The binder covers a lysine-rich surface of cytochrome c-551 from Pseudomonadota, made up of a helical stretch and the loop that follows it. Acidic side chains lie among the lysines, and a methionine and a valine provide a small nonpolar patch.

Target sequence: MKSLSLLIAVGATVFSMSSMAAPDEDAAMKLAKDSGCTKCHSVDKTKKGPAYQKTAAKFKGKADAESKIYDSLTKPHKVKFEDGTEEEHKLVKSKDEAQIRNLVQWILAQ

The starting design is a 75-residue helical minibinder that meets this surface mainly through helix 3, helix 4 and the loop between them.

Starting sequence: SLAQQIDQAFQQVDGNREQMIQVAQQFYNQIEQLDQQQGAEATRELRRHYLRTLLKKGVLDEFPDDQFERLMKRQ

The predicted pose of the binder on its target:
């Protein structure tokens, strides 16, 4: 008695490694300053809002990191501070998708 | 180098926002003089380093908008 060999086709998912250019830091700083982000954020020191390095660490390895930061920059919402005060979170002053995505990537690279 | 002098100066006044703003203005004046003497290409990396330092130290928001635009738009 011979058992039938089951041939299972292995689906090869080919992932092309894309060469990713580093975000344009000058453009990111300009958008952040023009939009008022720098009043509450810096790279390595927490001000009224978290340092960008803390934000990048929080989202490291999370699949939704870019969309969550993008939404935070583009959708009205309120933030609550430790002293009990609430403010509307500042939104970027650009409607250029590429400029906004560049800032998101720059924040995540910190 | 001037970039190293910038780093050392901001480290010496770290934690004192008013002194950091004064240091920022002093280095802005030096960078503007150097930019006029050597041109925008020669100063590009220094200007980028300076603005990044202001952002890292949390004082970029106090930097005058016209001076910021001037440094950013230099080629």
């Amino acid at each position: 008695m011979k058992s039938l060999s089951l041939l299972i086709a292995v689906g090869a998912t080919v992932f092309s490694m894309s060469s990713m250019a580093a975000p344009d830091e000058d453009a990111a700083m300009k958008l952040a300053k023009d939009s008022g982000c720098t009043k509450c954020h810096s790279v390595d020191k927490t001000k009224k809002g978290p340092a960008y390095q803390k934000t990048a660490a929080k989202f490291k390895g999370k699949a939704d990191a870019e969309s969550k930061i993008y939404d935070s920059l583009t959708k009205p919402h309120k933030v609550k501070f430790e002293d009990g005060t609430e403010e509307e979170h500042k939104l970027v002053k650009s409607k250029d998708e590429a400029q906004i995505r560049n800032l998101v990537q720059w924040i995540l690279a910190q | 180098s001037l970039a190293q002098q910038i780093d050392q100066a901001f480290q010496q006044v770290d934690g004192n926002r008013e002194q950091m703003i004064q240091v920022a203005q002093q280095f802005y004046n030096q960078i503007e003089q150097l930019d006029q003497q050597q041109g925008a290409e020669a100063t590009r990396e220094l200007r980028r380093h300076y603005l990044r330092t202001l952002l890292k130290k949390g004082v970029l928001d106090e930097f005058p908008d016209d001076q910021f635009e001037r440094l950013m738009k230099r080629q």

All structures and outcomes here are computed predictions, not measurements, and real binding may differ. Each variant is made from the best design so far, the incumbent, and compared with it.

## Variant 1

The edit p.Leu55Ala shortens a helix 3 leucine that rests against target Met29, Val43 and Trp106. It is predicted to be neutral and is not kept. Ala55 still touches Met29 and forms a backbone hydrogen bond with Val43, while binder Leu60 gains contact with target Thr38. These gains may offset the lost packing.

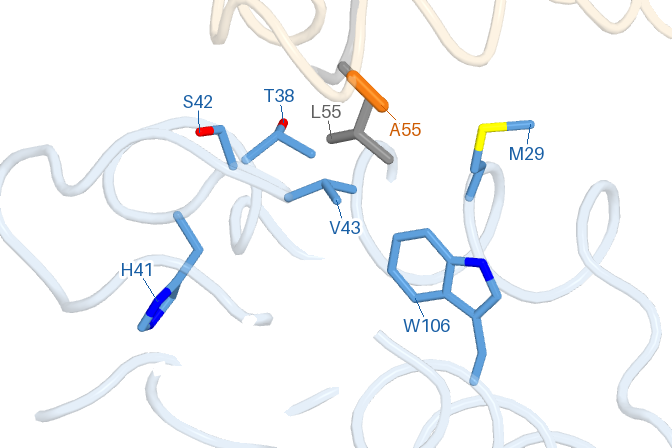
The p.Leu55Ala site, with the old side chain gray, the new one orange, and target residues including Met29, Val43 and Trp106 blue. These views use one predicted model apiece and draw its polar contacts as dashes; only those that persist from model to model count as bonds in the text.

## Variant 2

In helix 4, p.Asp65Met replaces an aspartate that forms a salt bridge with target Lys33. The predicted effect is neutral, and the incumbent stays. Met65 lies against Lys33, so contact with the lysine's hydrocarbon chain plausibly substitutes for the charge pair.

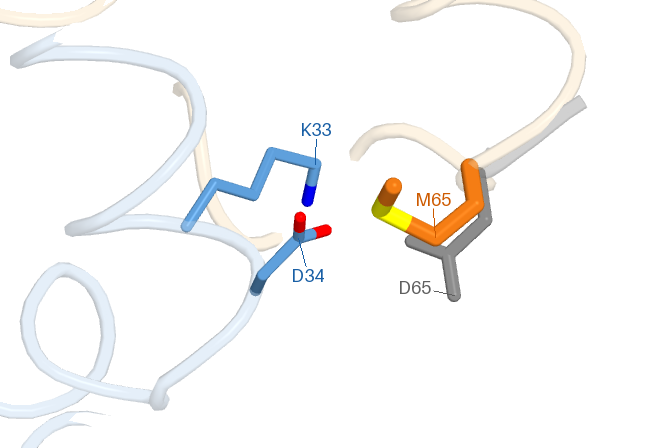
The p.Asp65Met edit beside target Lys33 and Asp34.

## Variant 3

This variant combines p.Gly15Ser, at a loop glycine that grazes target Lys45, with p.Phe68Met, at a helix 4 ring lying against target Lys30 and Lys33. The pair is predicted to be neutral and is set aside. Ser15 has no lasting target contact. Met68 retains both lysines and adds target Met29, and binder Met72 reaches Lys30, suggesting that a flexible nonpolar chain can stand in for the ring.

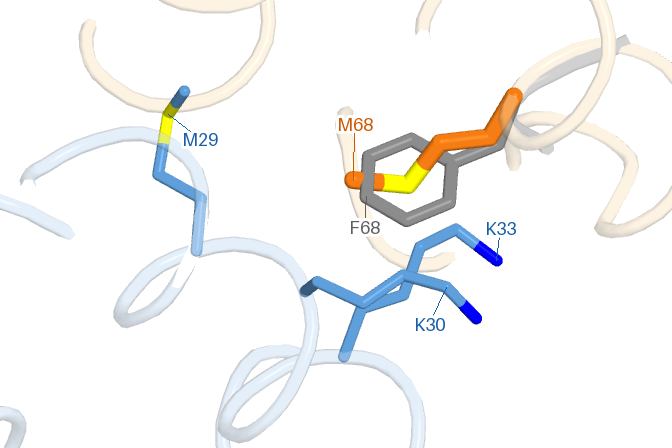
The p.Phe68Met edit with target Met29, Lys30 and Lys33.

## Variant 4

The edits are p.Phe63Trp and p.Glu69Phe. Binder Phe63, in the loop before helix 4, makes a backbone hydrogen bond to target Lys33, while Glu69, within that helix, pairs with target Lys30 near the like-charged target Asp34. The combination is predicted to be deleterious and is dropped. The binder cannot be placed reliably, so its new contacts are unknown. Added bulk or the lost charge could be responsible.

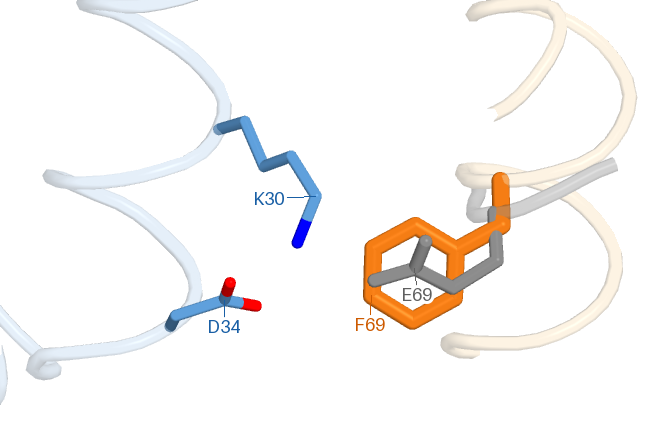
The p.Glu69Phe edit with target Lys30 and Asp34.

## Variant 5

With p.Asp65Ser, a small polar residue replaces the acidic partner of target Lys33. The edit is predicted to be neutral, leaving the incumbent in place. Ser65 only brushes the lysine, which suggests that this salt bridge contributes little overall.

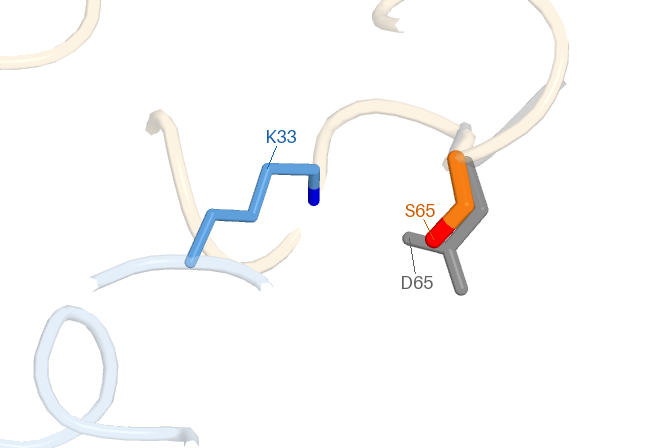
The p.Asp65Ser edit beside target Lys33.

## Variant 6

Here p.Asp14Gln, p.Arg52Lys, p.Lys56Gln and p.Asp61Gln come together. In the binder's loops, Asp14 pairs with target Lys45, and Asp61 pairs with target Lys47 while touching Thr38 and Lys39. In helix 3, Arg52 forms a salt bridge with target Glu25, and Lys56 leans on target Val43.

The set is predicted to be deleterious and is not kept. No dependable binding arrangement emerges. Removing acids that face target lysines is a plausible cause, but no single edit can be blamed.

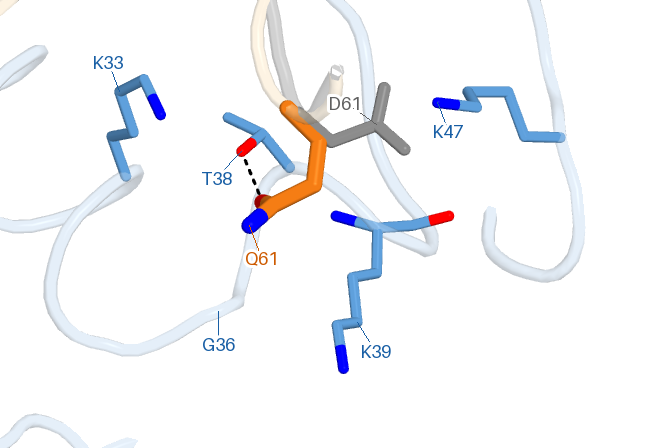
The p.Asp61Gln edit among target residues including Thr38, Lys39 and Lys47.

## Variant 7

Both p.Asp14Asn and p.Lys57His alter neighbors of target Lys45: binder Asp14 forms a salt bridge with it, and binder Lys57 places a like charge nearby. The predicted outcome is neutral, and neither is retained. Asn14 hydrogen-bonds to Lys45, His57 makes only glancing contact, and binder Lys56 trades target Val43 for a salt bridge with Asp44. Lost attraction and relieved repulsion may roughly cancel.

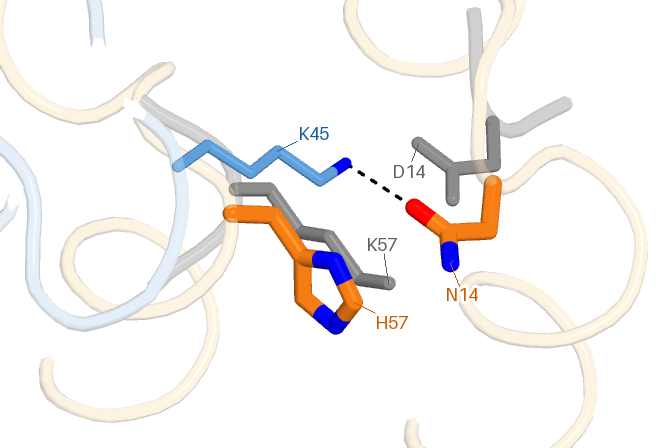
The p.Lys57His and p.Asp14Asn edits around target Lys45.

## Variant 8

The edit p.Phe63Leu removes the ring from a loop residue whose backbone hydrogen-bonds to target Lys33. It is predicted to be beneficial, and this variant becomes the incumbent. Leu63 makes the same bond, and binder Lys56 loses its contact with target Val43. The contacts do not explain the gain, although leucine may fit the loop more comfortably.

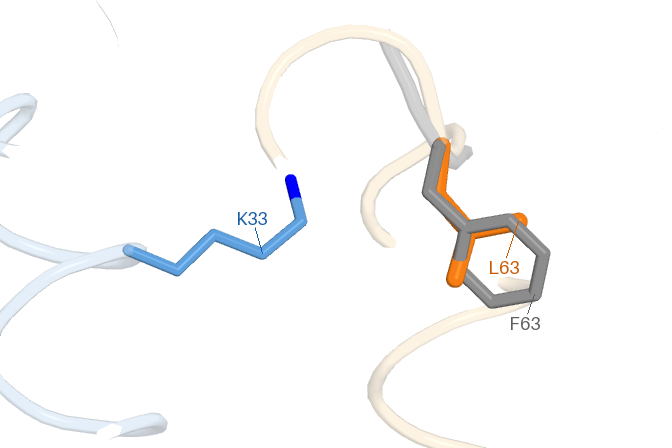
The p.Phe63Leu edit beside target Lys33.

## Variant 9

With Leu63 in place, p.Asp65Met again replaces the salt-bridge partner of target Lys33. This time it is predicted to be beneficial and is carried forward. Met65 lies against Lys33, and backbone hydrogen bonds appear from binder Leu55 to target Val43 and from binder Leu60 to Lys33. Binder Glu69 loses its salt bridge with target Lys30. Because the same edit is neutral alongside Phe63, its value seems to depend on the neighboring loop.

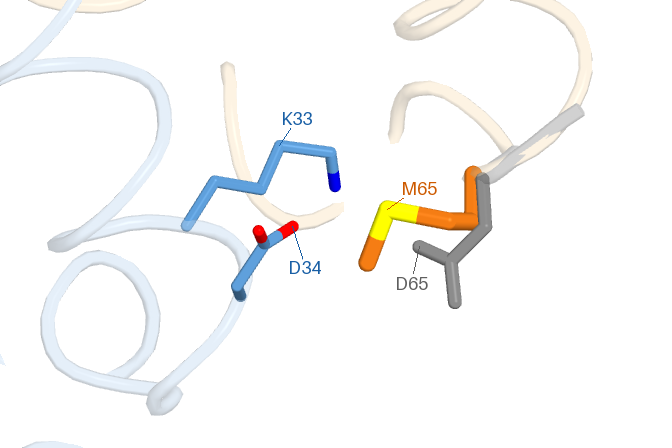
The p.Asp65Met edit with target Lys33 and Asp34.

## Variant 10

This variant pairs p.Leu55Val with p.Glu69Ala. Binder Leu55 contacts target Met29, Val43 and Trp106 and bonds to the Val43 backbone, while binder Glu69 sits near target Asp34. Together the edits are predicted to be deleterious and are discarded. Val55 keeps the leucine's contacts, Ala69 has no persistent partner, and binder Leu60 loses a contact with target Met29. Valine's poor helix propensity or the loss of an acid near target lysines could matter, but the contacts settle neither.

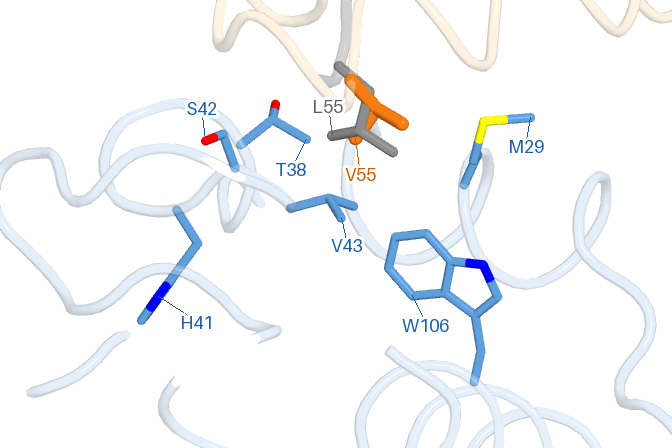
The p.Leu55Val edit facing target residues including Met29, Val43 and Trp106.

## Variant 11

The edit p.Leu34Ala trims a helix 2 residue with no stable target contact, and p.Glu69Asp shortens the acid near target Asp34. Their joint effect is predicted to be neutral, so the incumbent stands. Ala34 remains off the interface, and binder Leu60 parts from target Met29. Asp69 forms a salt bridge with target Lys30 but stays near Asp34, where repulsion may limit any gain.

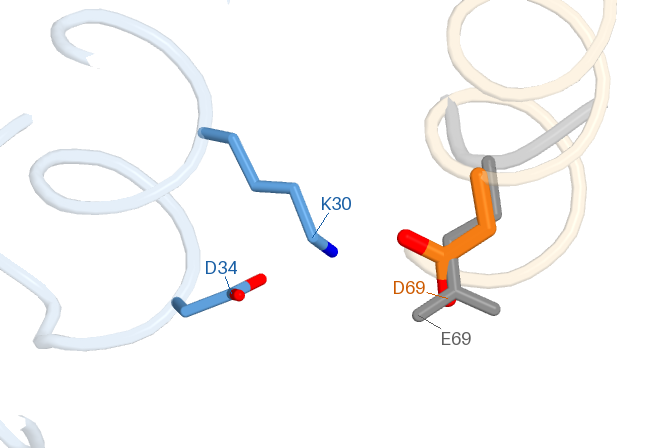
The p.Glu69Asp edit with target Lys30 and Asp34.

## Variant 12

In an early binder loop, p.Asn16Asp adds a charge at a position that does not engage the target. It is predicted to be neutral and is not adopted. Asp16 also finds no partner, probably lying too far from the target lysines to matter.

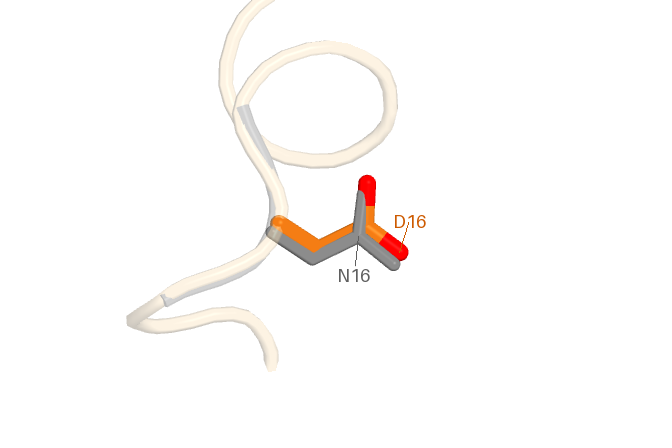
The p.Asn16Asp edit, with no target residue near enough to be drawn.

## Variant 13

Now p.Glu69Asp is made alone, at the glutamate near target Asp34. The prediction is again neutral, and Glu69 stays. Asp69 pairs with target Lys30 while remaining close to Asp34, so restoring this salt bridge appears insufficient to improve the design.

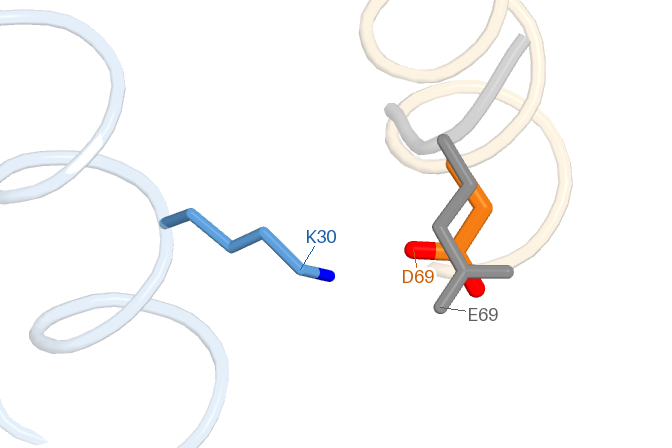
The p.Glu69Asp edit beside target Lys30.

## Variant 14

The edit p.Asp61Asn neutralizes the loop aspartate that pairs with target Lys47 and rests on Thr38 and Lys39. It is predicted to be deleterious, and Asp61 is retained. Asn61 preserves the packing and adds hydrogen bonds to target Lys33 and Thr38, but the salt bridge disappears, as does the contact of binder Leu60 with target Met29. That contact is also lost in neutral variant 11, making the missing charge the likelier cause.

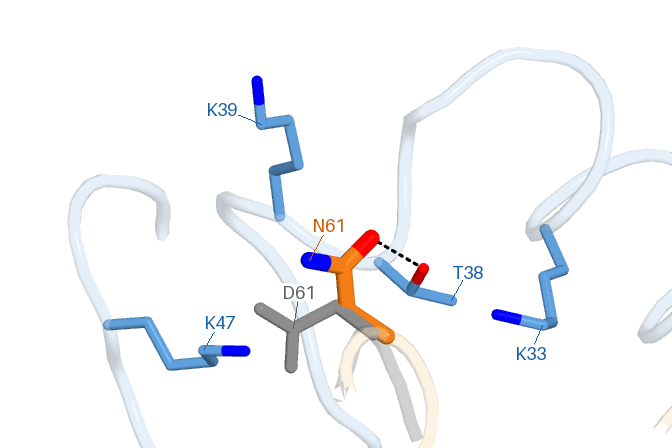
The p.Asp61Asn edit with target Lys33, Thr38, Lys39 and Lys47.

## Variant 15

Here p.Leu55Ala is joined by p.Met72Ile. Binder Leu55 contacts target Met29, Val43 and Trp106, and Met72, in helix 4, touches target Asp26. The pair is predicted to be beneficial, and both edits enter the incumbent.

Ala55 keeps only the backbone bond to Val43, while Ile72 contacts target Asp26 and Lys30. Binder Met65 reaches target Asp34, and binder Glu69 leaves that acid to pair with Lys30. Helix 4 may therefore sit more favorably, although neither edit is tested alone in this background.

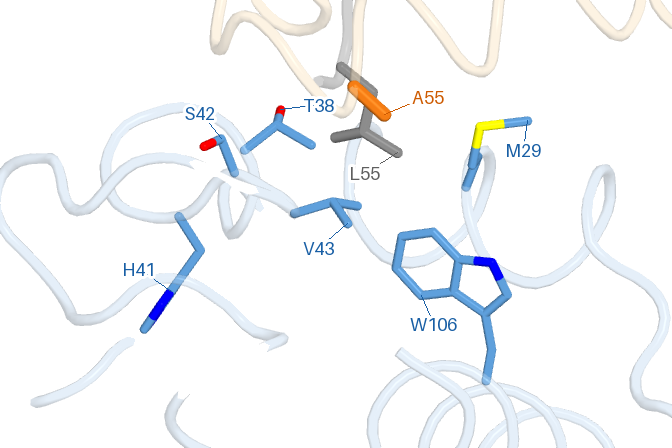
The p.Leu55Ala edit facing target residues including Met29, Val43 and Trp106.

## Variant 16

The edits p.Met20Arg and p.Glu32Met in helix 2, p.Glu41Ala in helix 3 and p.Asp66Glu in helix 4 all replace residues without sustained target contact. The set is predicted to be beneficial and is carried forward.

Only Arg20 reaches the target, lying against Lys45 despite their like charges. New backbone hydrogen bonds link binder Asp14 to target Lys45 and binder Lys56 to target Asp44. A closer fit to the target loop may explain the gain, which cannot be assigned to one edit.

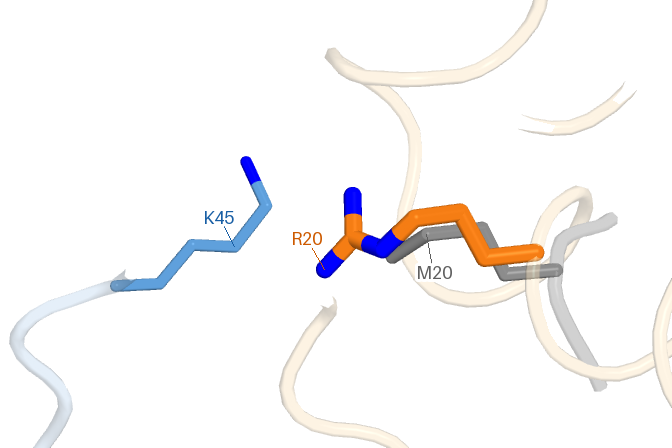
The p.Met20Arg edit beside target Lys45.

## Variant 17

This variant carries p.Leu51Asn, p.Asp61Tyr, p.Leu63Glu and p.Phe68Ser. Binder Leu51, in helix 3, touches target Met29, and binder Phe68 covers Met29, Lys30 and Lys33. In the loop, Asp61 pairs with target Lys47 and contacts Thr38 and Lys39, while the Leu63 backbone bonds to Lys33.

The combination is predicted to be strongly deleterious and is rejected. The binder has no reliable placement, probably because nonpolar packing and the charge at position 61 are removed together.

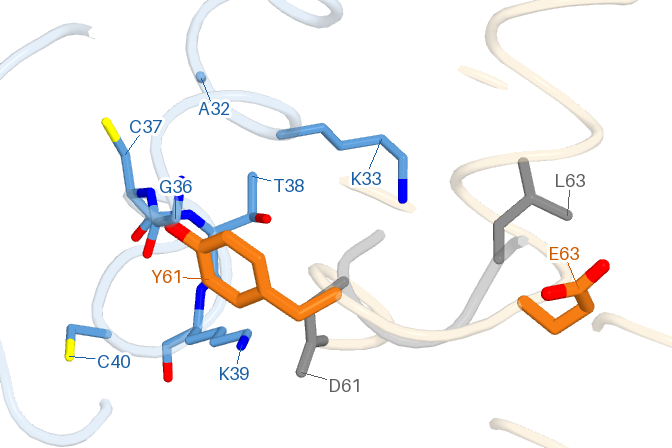
The p.Asp61Tyr and p.Leu63Glu edits laid onto the incumbent's pose, near target residues including Lys33, Thr38 and Lys39.

## Variant 18

The edits are p.Ala55Met, at the alanine bonded to the backbone of target Val43, and p.Ile72Glu, at the isoleucine touching target Asp26. They are predicted to be neutral and are not kept.

Met55 retains the backbone bond and reaches target Met29, Thr38, Ser42, Tyr52 and Trp106. Binder Glu72, Arg52 and Lys57 gain salt bridges with target Lys30, Asp26 and Asp44, respectively. Arg52 also meets Met29, but binder Leu51, Leu60 and Phe68 all lose it, so the new contacts seem to replace existing ones without net gain.

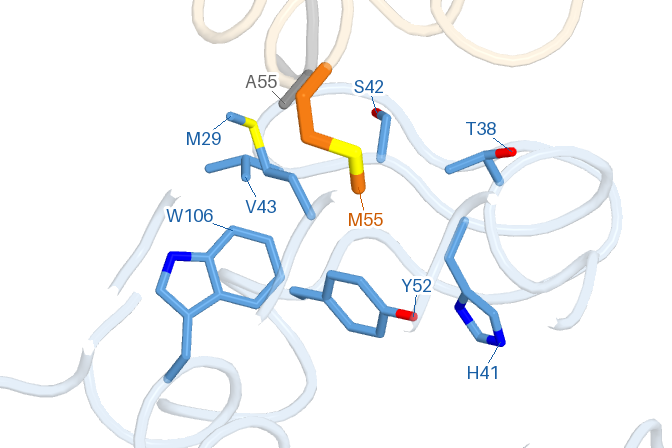
The p.Ala55Met edit among target residues including Met29, Tyr52 and Trp106.

## The final design

The best design is variant 16, predicted to be a large improvement on the start, with a confidently modelled interface. It carries p.Met20Arg, p.Glu32Met, p.Glu41Ala, p.Leu55Ala, p.Phe63Leu, p.Asp65Met, p.Asp66Glu and p.Met72Ile.

Final sequence: SLAQQIDQAFQQVDGNREQRIQVAQQFYNQIMQLDQQQGAAATRELRRHYLRTLAKKGVLDELPMEQFERLIKRQ

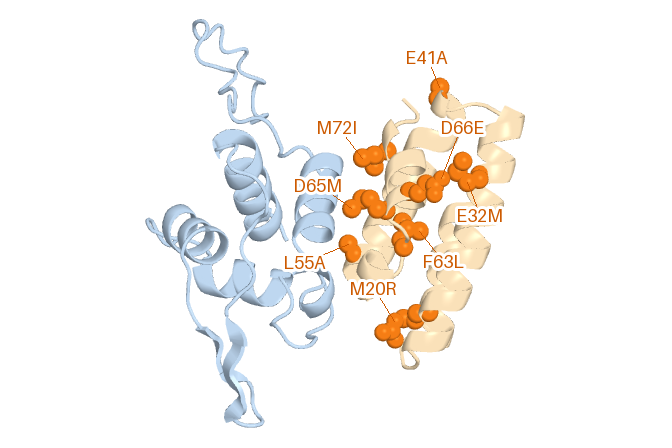
The final complex, with the target pale blue, the binder pale orange and side chains that differ from the start as orange spheres.

The predictions favor a binder that surrounds target Met29 and the hydrocarbon chains of Lys30 and Lys33 with nonpolar residues, here Leu51, Leu60, Met65 and Phe68. Leucine is preferred to phenylalanine at binder position 63, and methionine at 65 helps once that leucine is present. Position 55 needs little bulk: alanine, accompanied by Ile72, suffices and joins binder Lys56 and Gly58 in backbone bonding to the target loop.

Among charges, the clearest preference is for binder Asp61 facing target Lys47. Binder Asp14, Arg52 and Glu69 pair with target Lys45, Glu25 and Lys30, respectively, though their individual value is less certain. The predictions argue against neutralizing position 61. Less conclusively, because these edits come in combinations, they disfavor polar residues at 51, 63 and 68, tryptophan at 63 with phenylalanine at 69, and valine at 55 with alanine at 69.